The target is a NUDIX domain-containing protein from Alkalicoccobacillus.

Target sequence: MSSSFRVRAGAFIIQDDAILLIKYQDESGFHYNLPGGGIHFEESLDEALKRELKEEASVDVIVGGLAFVYEYLPHLNESRYGDCPSLQFIFKCRIMDDQKPELPANPDPYQIGVVWMPLCQLSQIKLYPNLSTHLIIHAKTPKYIPYIKEQDIQ

Starting antibody Fv, numbered sequentially along each chain: VH: QVQLVQSGAEVKKPGSSVKVSCKASGGSFDDYMISWVRQAPGQGLEYLGWILPVNGFAKYNEKFKGRVTITADKSTSTAYMELSSLRSEDTAVYYCARHSDNTLPPDPLAYWGQGTMVTVSS VL: DVVMTQSPLSLPVTLGQPASISCRSSQSLVDRFGDTLLYWFQQRPGQSPRRLIYKVSNRDSGVPDRFSGSGSGTDFTLKISRVEAEDVGVYYCMQSAYFPLTFGQGTKLEIK

A model of the two together, with the target as the first chain:
Amino acid sequence: MSSSFRVRAGAFIIQDDAILLIKYQDESGFHYNLPGGGIHFEESLDEALKRELKEEASVDVIVGGLAFVYEYLPHLNESRYGDCPSLQFIFKCRIMDDQKPELPANPDPYQIGVVWMPLCQLSQIKLYPNLSTHLIIHAKTPKYIPYIKEQDIQ
Amino acid sequence: QVQLVQSGAEVKKPGSSVKVSCKASGGSFDDYMISWVRQAPGQGLEYLGWILPVNGFAKYNEKFKGRVTITADKSTSTAYMELSSLRSEDTAVYYCARHSDNTLPPDPLAYWGQGTMVTVSS
Amino acid sequence: DVVMTQSPLSLPVTLGQPASISCRSSQSLVDRFGDTLLYWFQQRPGQSPRRLIYKVSNRDSGVPDRFSGSGSGTDFTLKISRVEAEDVGVYYCMQSAYFPLTFGQGTKLEIK
């Protein structure tokens, strides 16, 4: 059990009713994450997102408004996403200059792709954070649940 | 349709190495995990490890203590398993297997090669 | 490693009669997304294993409907409603929730 708490930034990027996701494969099958990751010391949230999108999807992004805050509490979901609690700040972003997302030259070991996932398919995939309903709603009615606790998505 | 064709049977002496090939056809090679499983005569199935051909990352069962190496050659759609420092208890049929592409998400070990008998004897 | 325990290990069955194979895991096979990662394989004499059932209860394409899987948590069952001669072979359960993937010991089904 960790006594630390992480801050993470995530990107919500929509084009043509599809969301940009990072595709992974392990022995359990495929899963998908929103692009993003933990912030570094002395890094702002938008600096972290710009770094992570370049590292994971080979694109430059403009960071827009905050869409959600997601609180991960491992004791409320059997540590399914690890033992470290976190707050993830999820921002609406757009890709600069019509750049095309693609697998980077040095992908993480389990990363196998960068994909545009149609919003209508989000309920059919293993997504982290498990925010499929909130992502679909925000894409259509961008007013919504600024603070999402783990128990709200179980 | 996906097919996995493995290299032929081998007879090896203790202390040597063996490299078994697994050539995939009839589907995408890069996108799907290739696993290796073995079966000693009259025994059950034992998992060796896997590789992701798209990026070359492999993961190994610690039981083999670094004796196993799994690689992939995307240009020939072929995966390889090399087992070194062979012992008589490594005598087995070695299988490659791949995830299915007809489920979402893909489920493991849907397609199997025909198996390669490796016999280790002095 | 997750231990997969099958029973019985030997299963003589009269043609046309039902058969049932039990599999128990040493820990829950539910992954972080709520799927239960339990699979069944058939190995006919002299052949490679063939997957029959994925994720507890879903039959693979081409598997006869006399095969069914059930269970939850750590306890799982493969049933054959009416055994046919072609069903002779060894049946394995397997988990993919934890690395390394592990198989049960196998259940040898024979016609008596």

All structures and binding effects described here are computed, and none has been measured.

## Mutant 1: heavy His99Asp/Pro106Ala

Both replacements are in CDR-H3, where His99 only grazes target Gln25, Asp26, Glu27 and Gly29, and Pro106 rests on target Phe30. The pair is expected to help, and this mutant becomes the parent.

Asp99 hydrogen-bonds to target Gln25, and Ala106 keeps the Phe30 contact. Heavy Trp50 gains target Asp26, while heavy Tyr32 loses Phe30. The new hydrogen bond is a plausible cause, but neither replacement is tested alone.

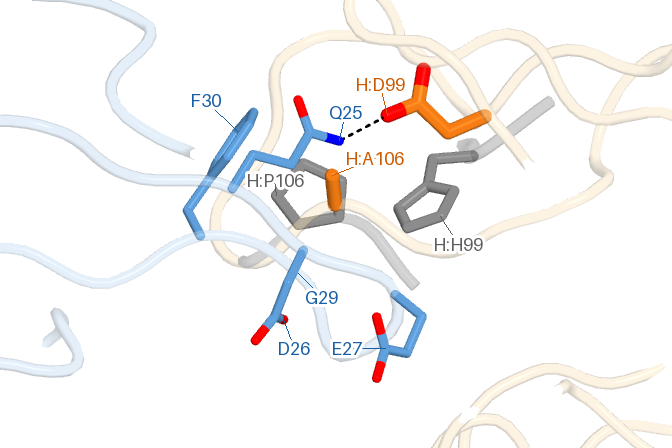
Heavy His99Asp/Pro106Ala near target Gln25 and Phe30, with old side chains gray, new ones orange and target residues blue. Here and below, any dashes link polar atoms that lie close in one sampled model; only those that persist from model to model count as bonds in the text.

## Mutant 2: heavy Phe57Val

Phe57 in CDR-H2 lies against target Pro109 and Tyr110. With valine there, predicted affinity is much lower, so the parent stays.

Val57 makes no consistent target contact. It is probably too short to cover the two rings as phenylalanine does.

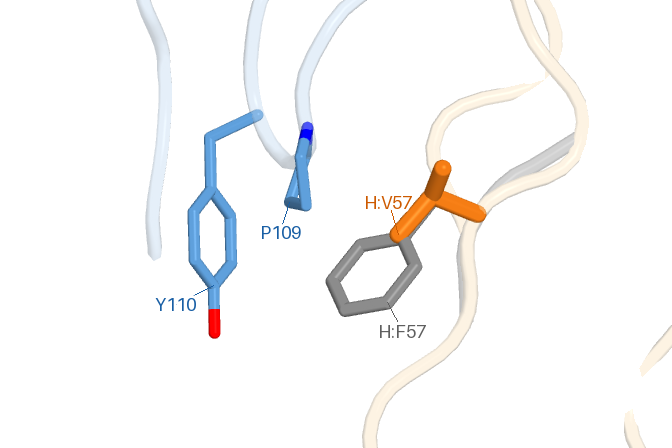
Heavy Phe57Val beside target Pro109 and Tyr110.

## Mutant 3: light Phe33Tyr/Leu101Arg

Phe33 in CDR-L1 touches target His31, Lys126 and Leu127, while Leu101 in CDR-L3 meets target Glu27. Predicted affinity increases, and both replacements are carried forward.

Tyr33 retains Lys126 and Leu127. Arg101 still lies against Glu27 and adds a hydrogen bond to its backbone. Light Ala97 gains a backbone hydrogen bond to target Ser28, and heavy Trp50 loses Asp26. Arginine may suit this acidic target loop better than leucine, although no salt bridge appears and tyrosine could also contribute.

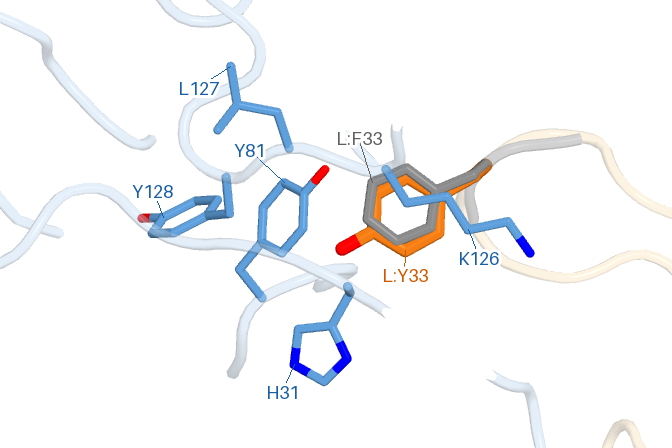
Light Phe33Tyr with target His31, Lys126 and Leu127.

## Mutant 4: light Ser96Asn/Tyr98His

In CDR-L3, Ser96 hydrogen-bonds to the backbone of target Glu27 and, through its own backbone, to target Ser28. Tyr98 hardly reaches Glu27. The combination is predicted to be severely damaging and is dropped.

The mutant cannot be placed reliably on the target, so there are no new contacts to interpret. Asparagine might crowd a site that fits serine, but that is conjecture.

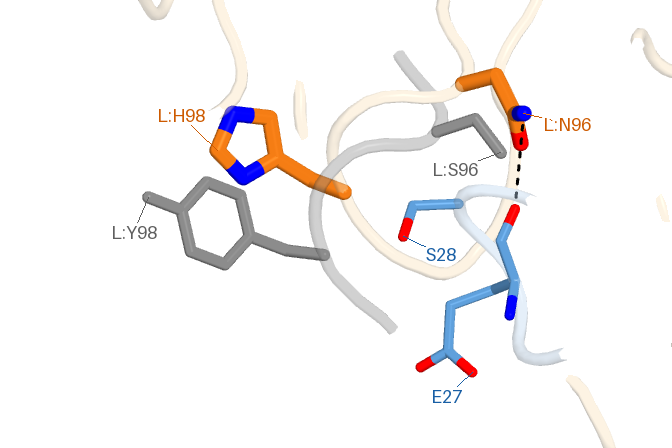
Light Ser96Asn/Tyr98His near target Glu27 and Ser28.

## Mutant 5: heavy Met33Ile/light Ala97Leu

Heavy Met33 in CDR-H1 sits against target Gln25 and Asp26, and the backbone of light Ala97 in CDR-L3 bonds to target Ser28. This pair is computed to be unfavorable, leaving the parent unchanged.

Ile33 keeps both contacts and adds a backbone hydrogen bond to Gln25, and heavy Tyr32 regains target Phe30. Leu97, however, loses the Ser28 bond and only brushes the loop. That loss may outweigh the gains, though isoleucine could share the blame.

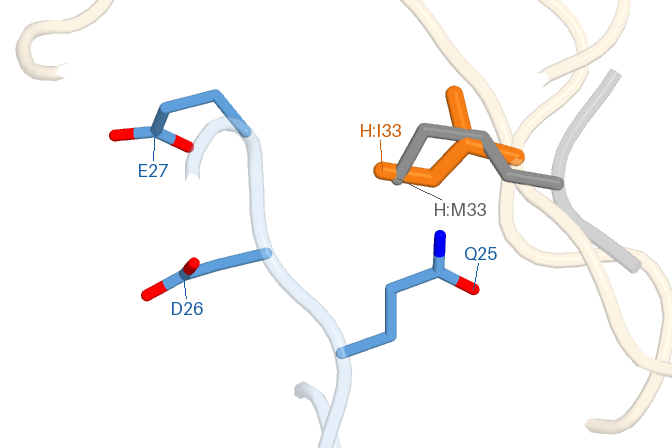
Heavy Met33Ile beside target Gln25, Asp26 and Glu27.

## Mutant 6: heavy Leu52Ile/light Tyr33His

Heavy Leu52 in CDR-H2 contacts target Gln25, Tyr110 and Ile112, while light Tyr33 contacts target Lys126 and Leu127. Together the replacements are expected to hurt, and neither is kept.

Ile52 loses Tyr110, and His33 trades Leu127 for target Tyr128. Heavy Tyr32 and Met33 pick up target Phe30 and Glu27, respectively. Isoleucine's earlier branching may fit the hydrophobic patch less well, but its effect cannot be separated from histidine's.

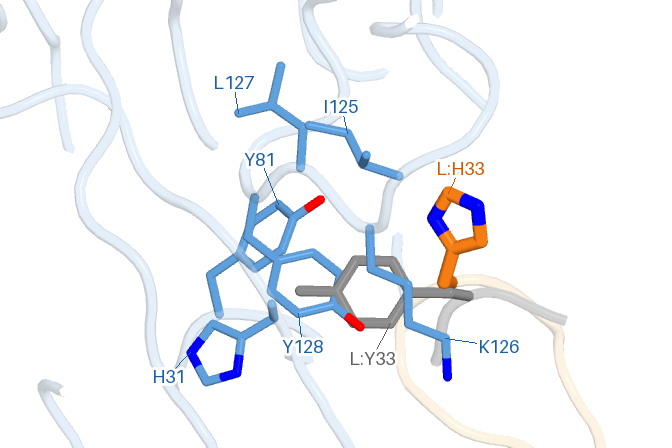
Light Tyr33His with target Lys126, Leu127 and Tyr128.

## Mutant 7: heavy Phe57Leu

Leucine replaces the ring that covers target Pro109 and Tyr110. Predicted affinity decreases sharply, and the parent keeps phenylalanine.

Leu57 still touches both residues, and heavy Met33 gains target Glu27, so the contacts alone do not explain the drop. Taken with valine, the result suggests that a flat aromatic face matters more here than hydrophobicity alone.

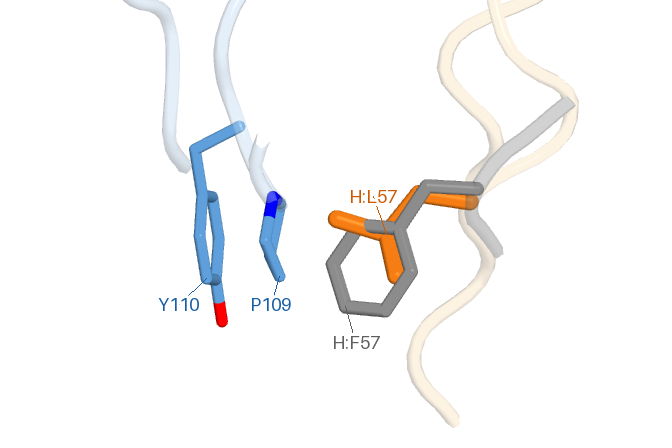
Heavy Phe57Leu next to target Pro109 and Tyr110.

## Mutant 8: heavy Asn55Leu/light Leu37Thr

Heavy Asn55 in CDR-H2 hydrogen-bonds to the backbone of target Gln111, and light Leu37 in CDR-L1 leans on target Ser28. The mutant is computed to be strongly unfavorable and is set aside.

Leu55 touches target Pro107, Tyr110, Gln111 and Ile112, but its side chain cannot hydrogen-bond. Thr37 scarcely meets Ser28, light Ser96 and Ala97 lose their bonds to that residue, and heavy Leu52 loses Tyr110. Extra packing apparently fails to make up for disturbing two target loops.

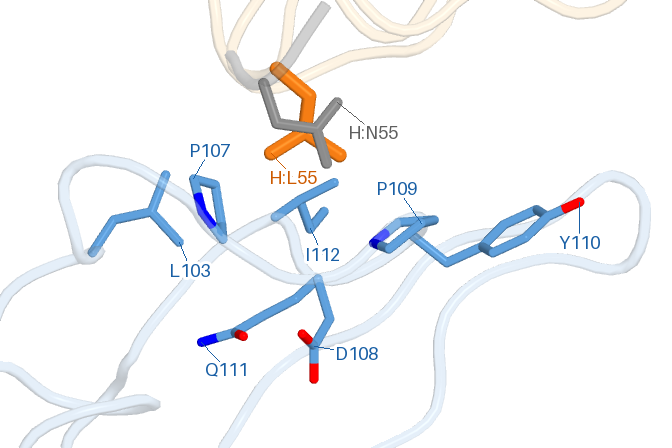
Heavy Asn55Leu with target Pro107, Tyr110, Gln111 and Ile112.

## Mutant 9: light Arg32Ser/Ser96Glu

Arg32 in CDR-L1 lies along target Arg80 and Tyr81 and bonds to the Arg80 backbone. Ser96 holds target Glu27 and Ser28. Predicted affinity is far lower, so the parent stands.

No trustworthy arrangement of the complex emerges. Glutamate could be repelled by Glu27 and serine lacks arginine's reach, but both explanations are tentative.

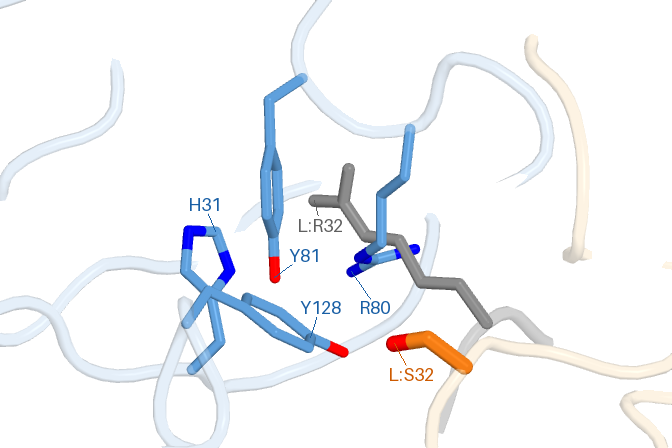
Light Arg32Ser near target Arg80 and Tyr81.

## Mutant 10: heavy Phe57Tyr/Ala106Trp

Phe57 covers target Pro109 and Tyr110, and Ala106 touches target Phe30. The pair is predicted to be tolerated, with about no change, and is not adopted.

Tyr57 preserves both contacts, consistent with an aromatic preference. Trp106 spreads across target Glu27, Ser28, Gly29 and Phe30 without a net benefit, although opposing effects of the two replacements could cancel.

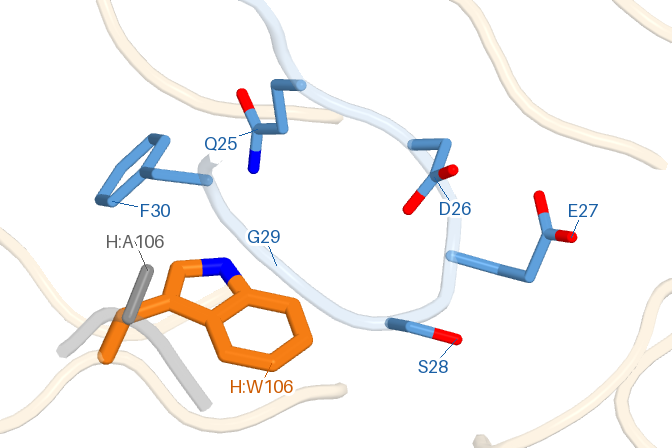
Heavy Ala106Trp alongside target Glu27 through Phe30.

## Mutant 11: light Tyr33Leu

Tyr33 rests on target Lys126 and Leu127. Predicted affinity is essentially unchanged with leucine, and tyrosine stays.

Leu33 meets target Gln124, Ile125 and Lys126. Light Arg32 shifts its packing from target Arg80 to Lys126 and bonds to the Ile125 backbone, while heavy Trp50 gains target Asp26. Light Asp35 loses its salt bridge to Lys126, and light Ser96 its bond to target Ser28. These exchanges seem to balance, so a ring looks optional here.

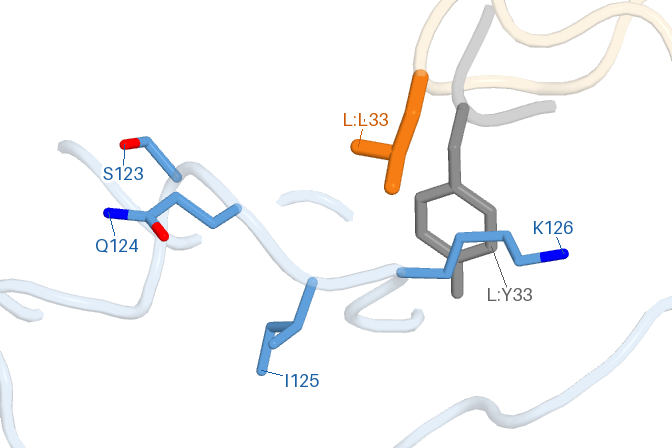
Light Tyr33Leu near target Gln124, Ile125 and Lys126, with the old binder overlaid on the new pose.

## Mutant 12: heavy Pro105Thr

In the parent, Pro105 of CDR-H3 has no persistent target contact. Threonine is predicted to be advantageous, making this mutant the parent.

Thr105 forms a backbone-to-backbone hydrogen bond with target Phe30. The backbones of heavy Leu104 and Met33 gain bonds to target Tyr32 and Gln25, respectively. Heavy Tyr32 returns to Phe30, while light Ala97 loses its bond to target Ser28. Removing proline frees a backbone NH and relaxes the loop, which may matter more than the threonine side chain does.

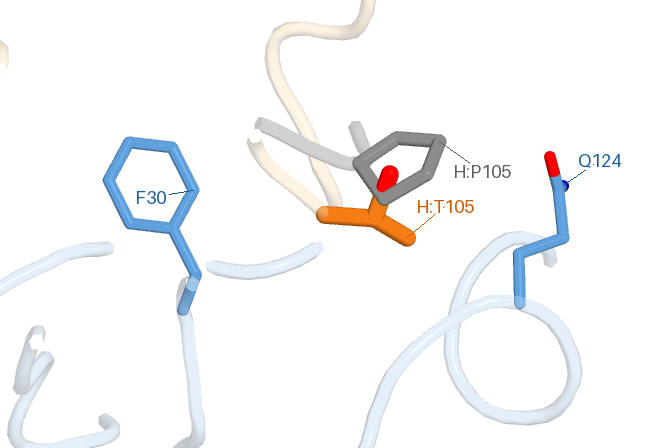
Heavy Pro105Thr with target Phe30 and Gln124.

## Mutant 13: heavy Met33Lys

Met33 contacts target Gln25 and Asp26, with a backbone hydrogen bond to Gln25. Lysine is expected to hurt badly and is not kept.

Lys33 forms a salt bridge with target Glu27 and bonds to the Asp26 backbone. However, heavy Asp99 and Asn55 lose their hydrogen bonds to target Gln25 and Gln111, and heavy Leu52 loses target Tyr110. Accommodating the charge probably costs more than the salt bridge returns.

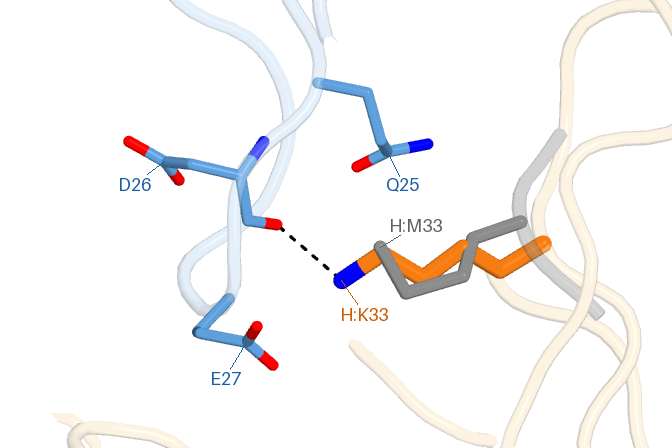
Heavy Met33Lys beside target Gln25, Asp26 and Glu27.

## Mutant 14: heavy Phe57Val/Lys59Ser

In CDR-H2, Phe57 lies over target Pro109 and Tyr110, and Lys59 hydrogen-bonds to Tyr110. Predicted affinity decreases, and the parent is retained.

Val57 reaches only Pro109, and Ser59 just skims Tyr110, so a looser hold on that tyrosine is the likely cause. The penalty is smaller than for Phe57Val alone, but the parents differ, so it does not show that serine compensates.

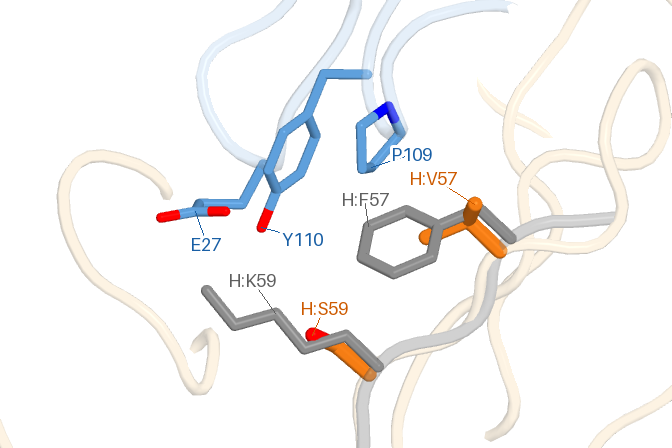
Heavy Phe57Val/Lys59Ser with target Glu27, Pro109 and Tyr110.

## The resulting design

Mutant 12 is the best overall, with predicted affinity far higher than that of the starting Fv. It carries heavy His99Asp/Pro105Thr/Pro106Ala and light Phe33Tyr/Leu101Arg.

Final sequence: VH: QVQLVQSGAEVKKPGSSVKVSCKASGGSFDDYMISWVRQAPGQGLEYLGWILPVNGFAKYNEKFKGRVTITADKSTSTAYMELSSLRSEDTAVYYCARDSDNTLTADPLAYWGQGTMVTVSS VL: DVVMTQSPLSLPVTLGQPASISCRSSQSLVDRYGDTLLYWFQQRPGQSPRRLIYKVSNRDSGVPDRFSGSGSGTDFTLKISRVEAEDVGVYYCMQSAYFPRTFGQGTKLEIK

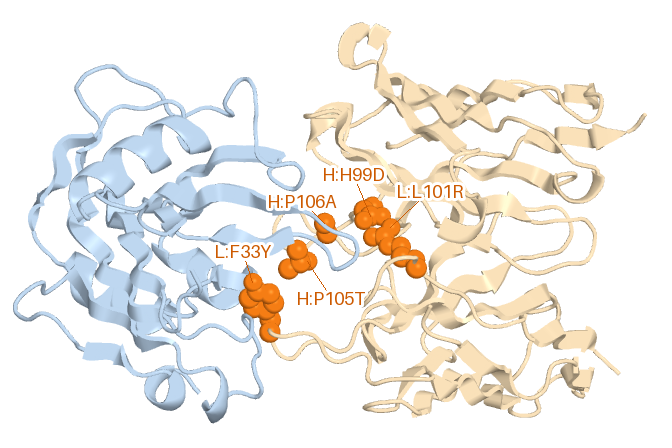
The whole final complex, with the target pale blue, the binder pale orange and side chains that differ from the start as orange spheres.

Against target Pro109 through Ile112, the predictions favor an aromatic residue at heavy 57, supported by heavy Leu52 for packing and heavy Asn55 and Lys59 for hydrogen bonds. Along target Gln25 through Phe30, they favor uncharged methionine at heavy 33, hydrogen-bonding side chains at heavy 99 and light 101, small residues at light 96 and 97, and a backbone free to bond at heavy 105. Of these, only heavy 33, 57 and 105 are tested by single replacements. Near target Lys126, light Asp31 and Asp35 supply salt bridges, and light 33 accepts tyrosine or leucine.

The predictions argue against valine or leucine at heavy 57, lysine at heavy 33 and proline at heavy 105. Less certainly, they also disfavor enlarging light Ser96 or giving up hydrogen bonds to the target's loops in exchange for hydrophobic bulk.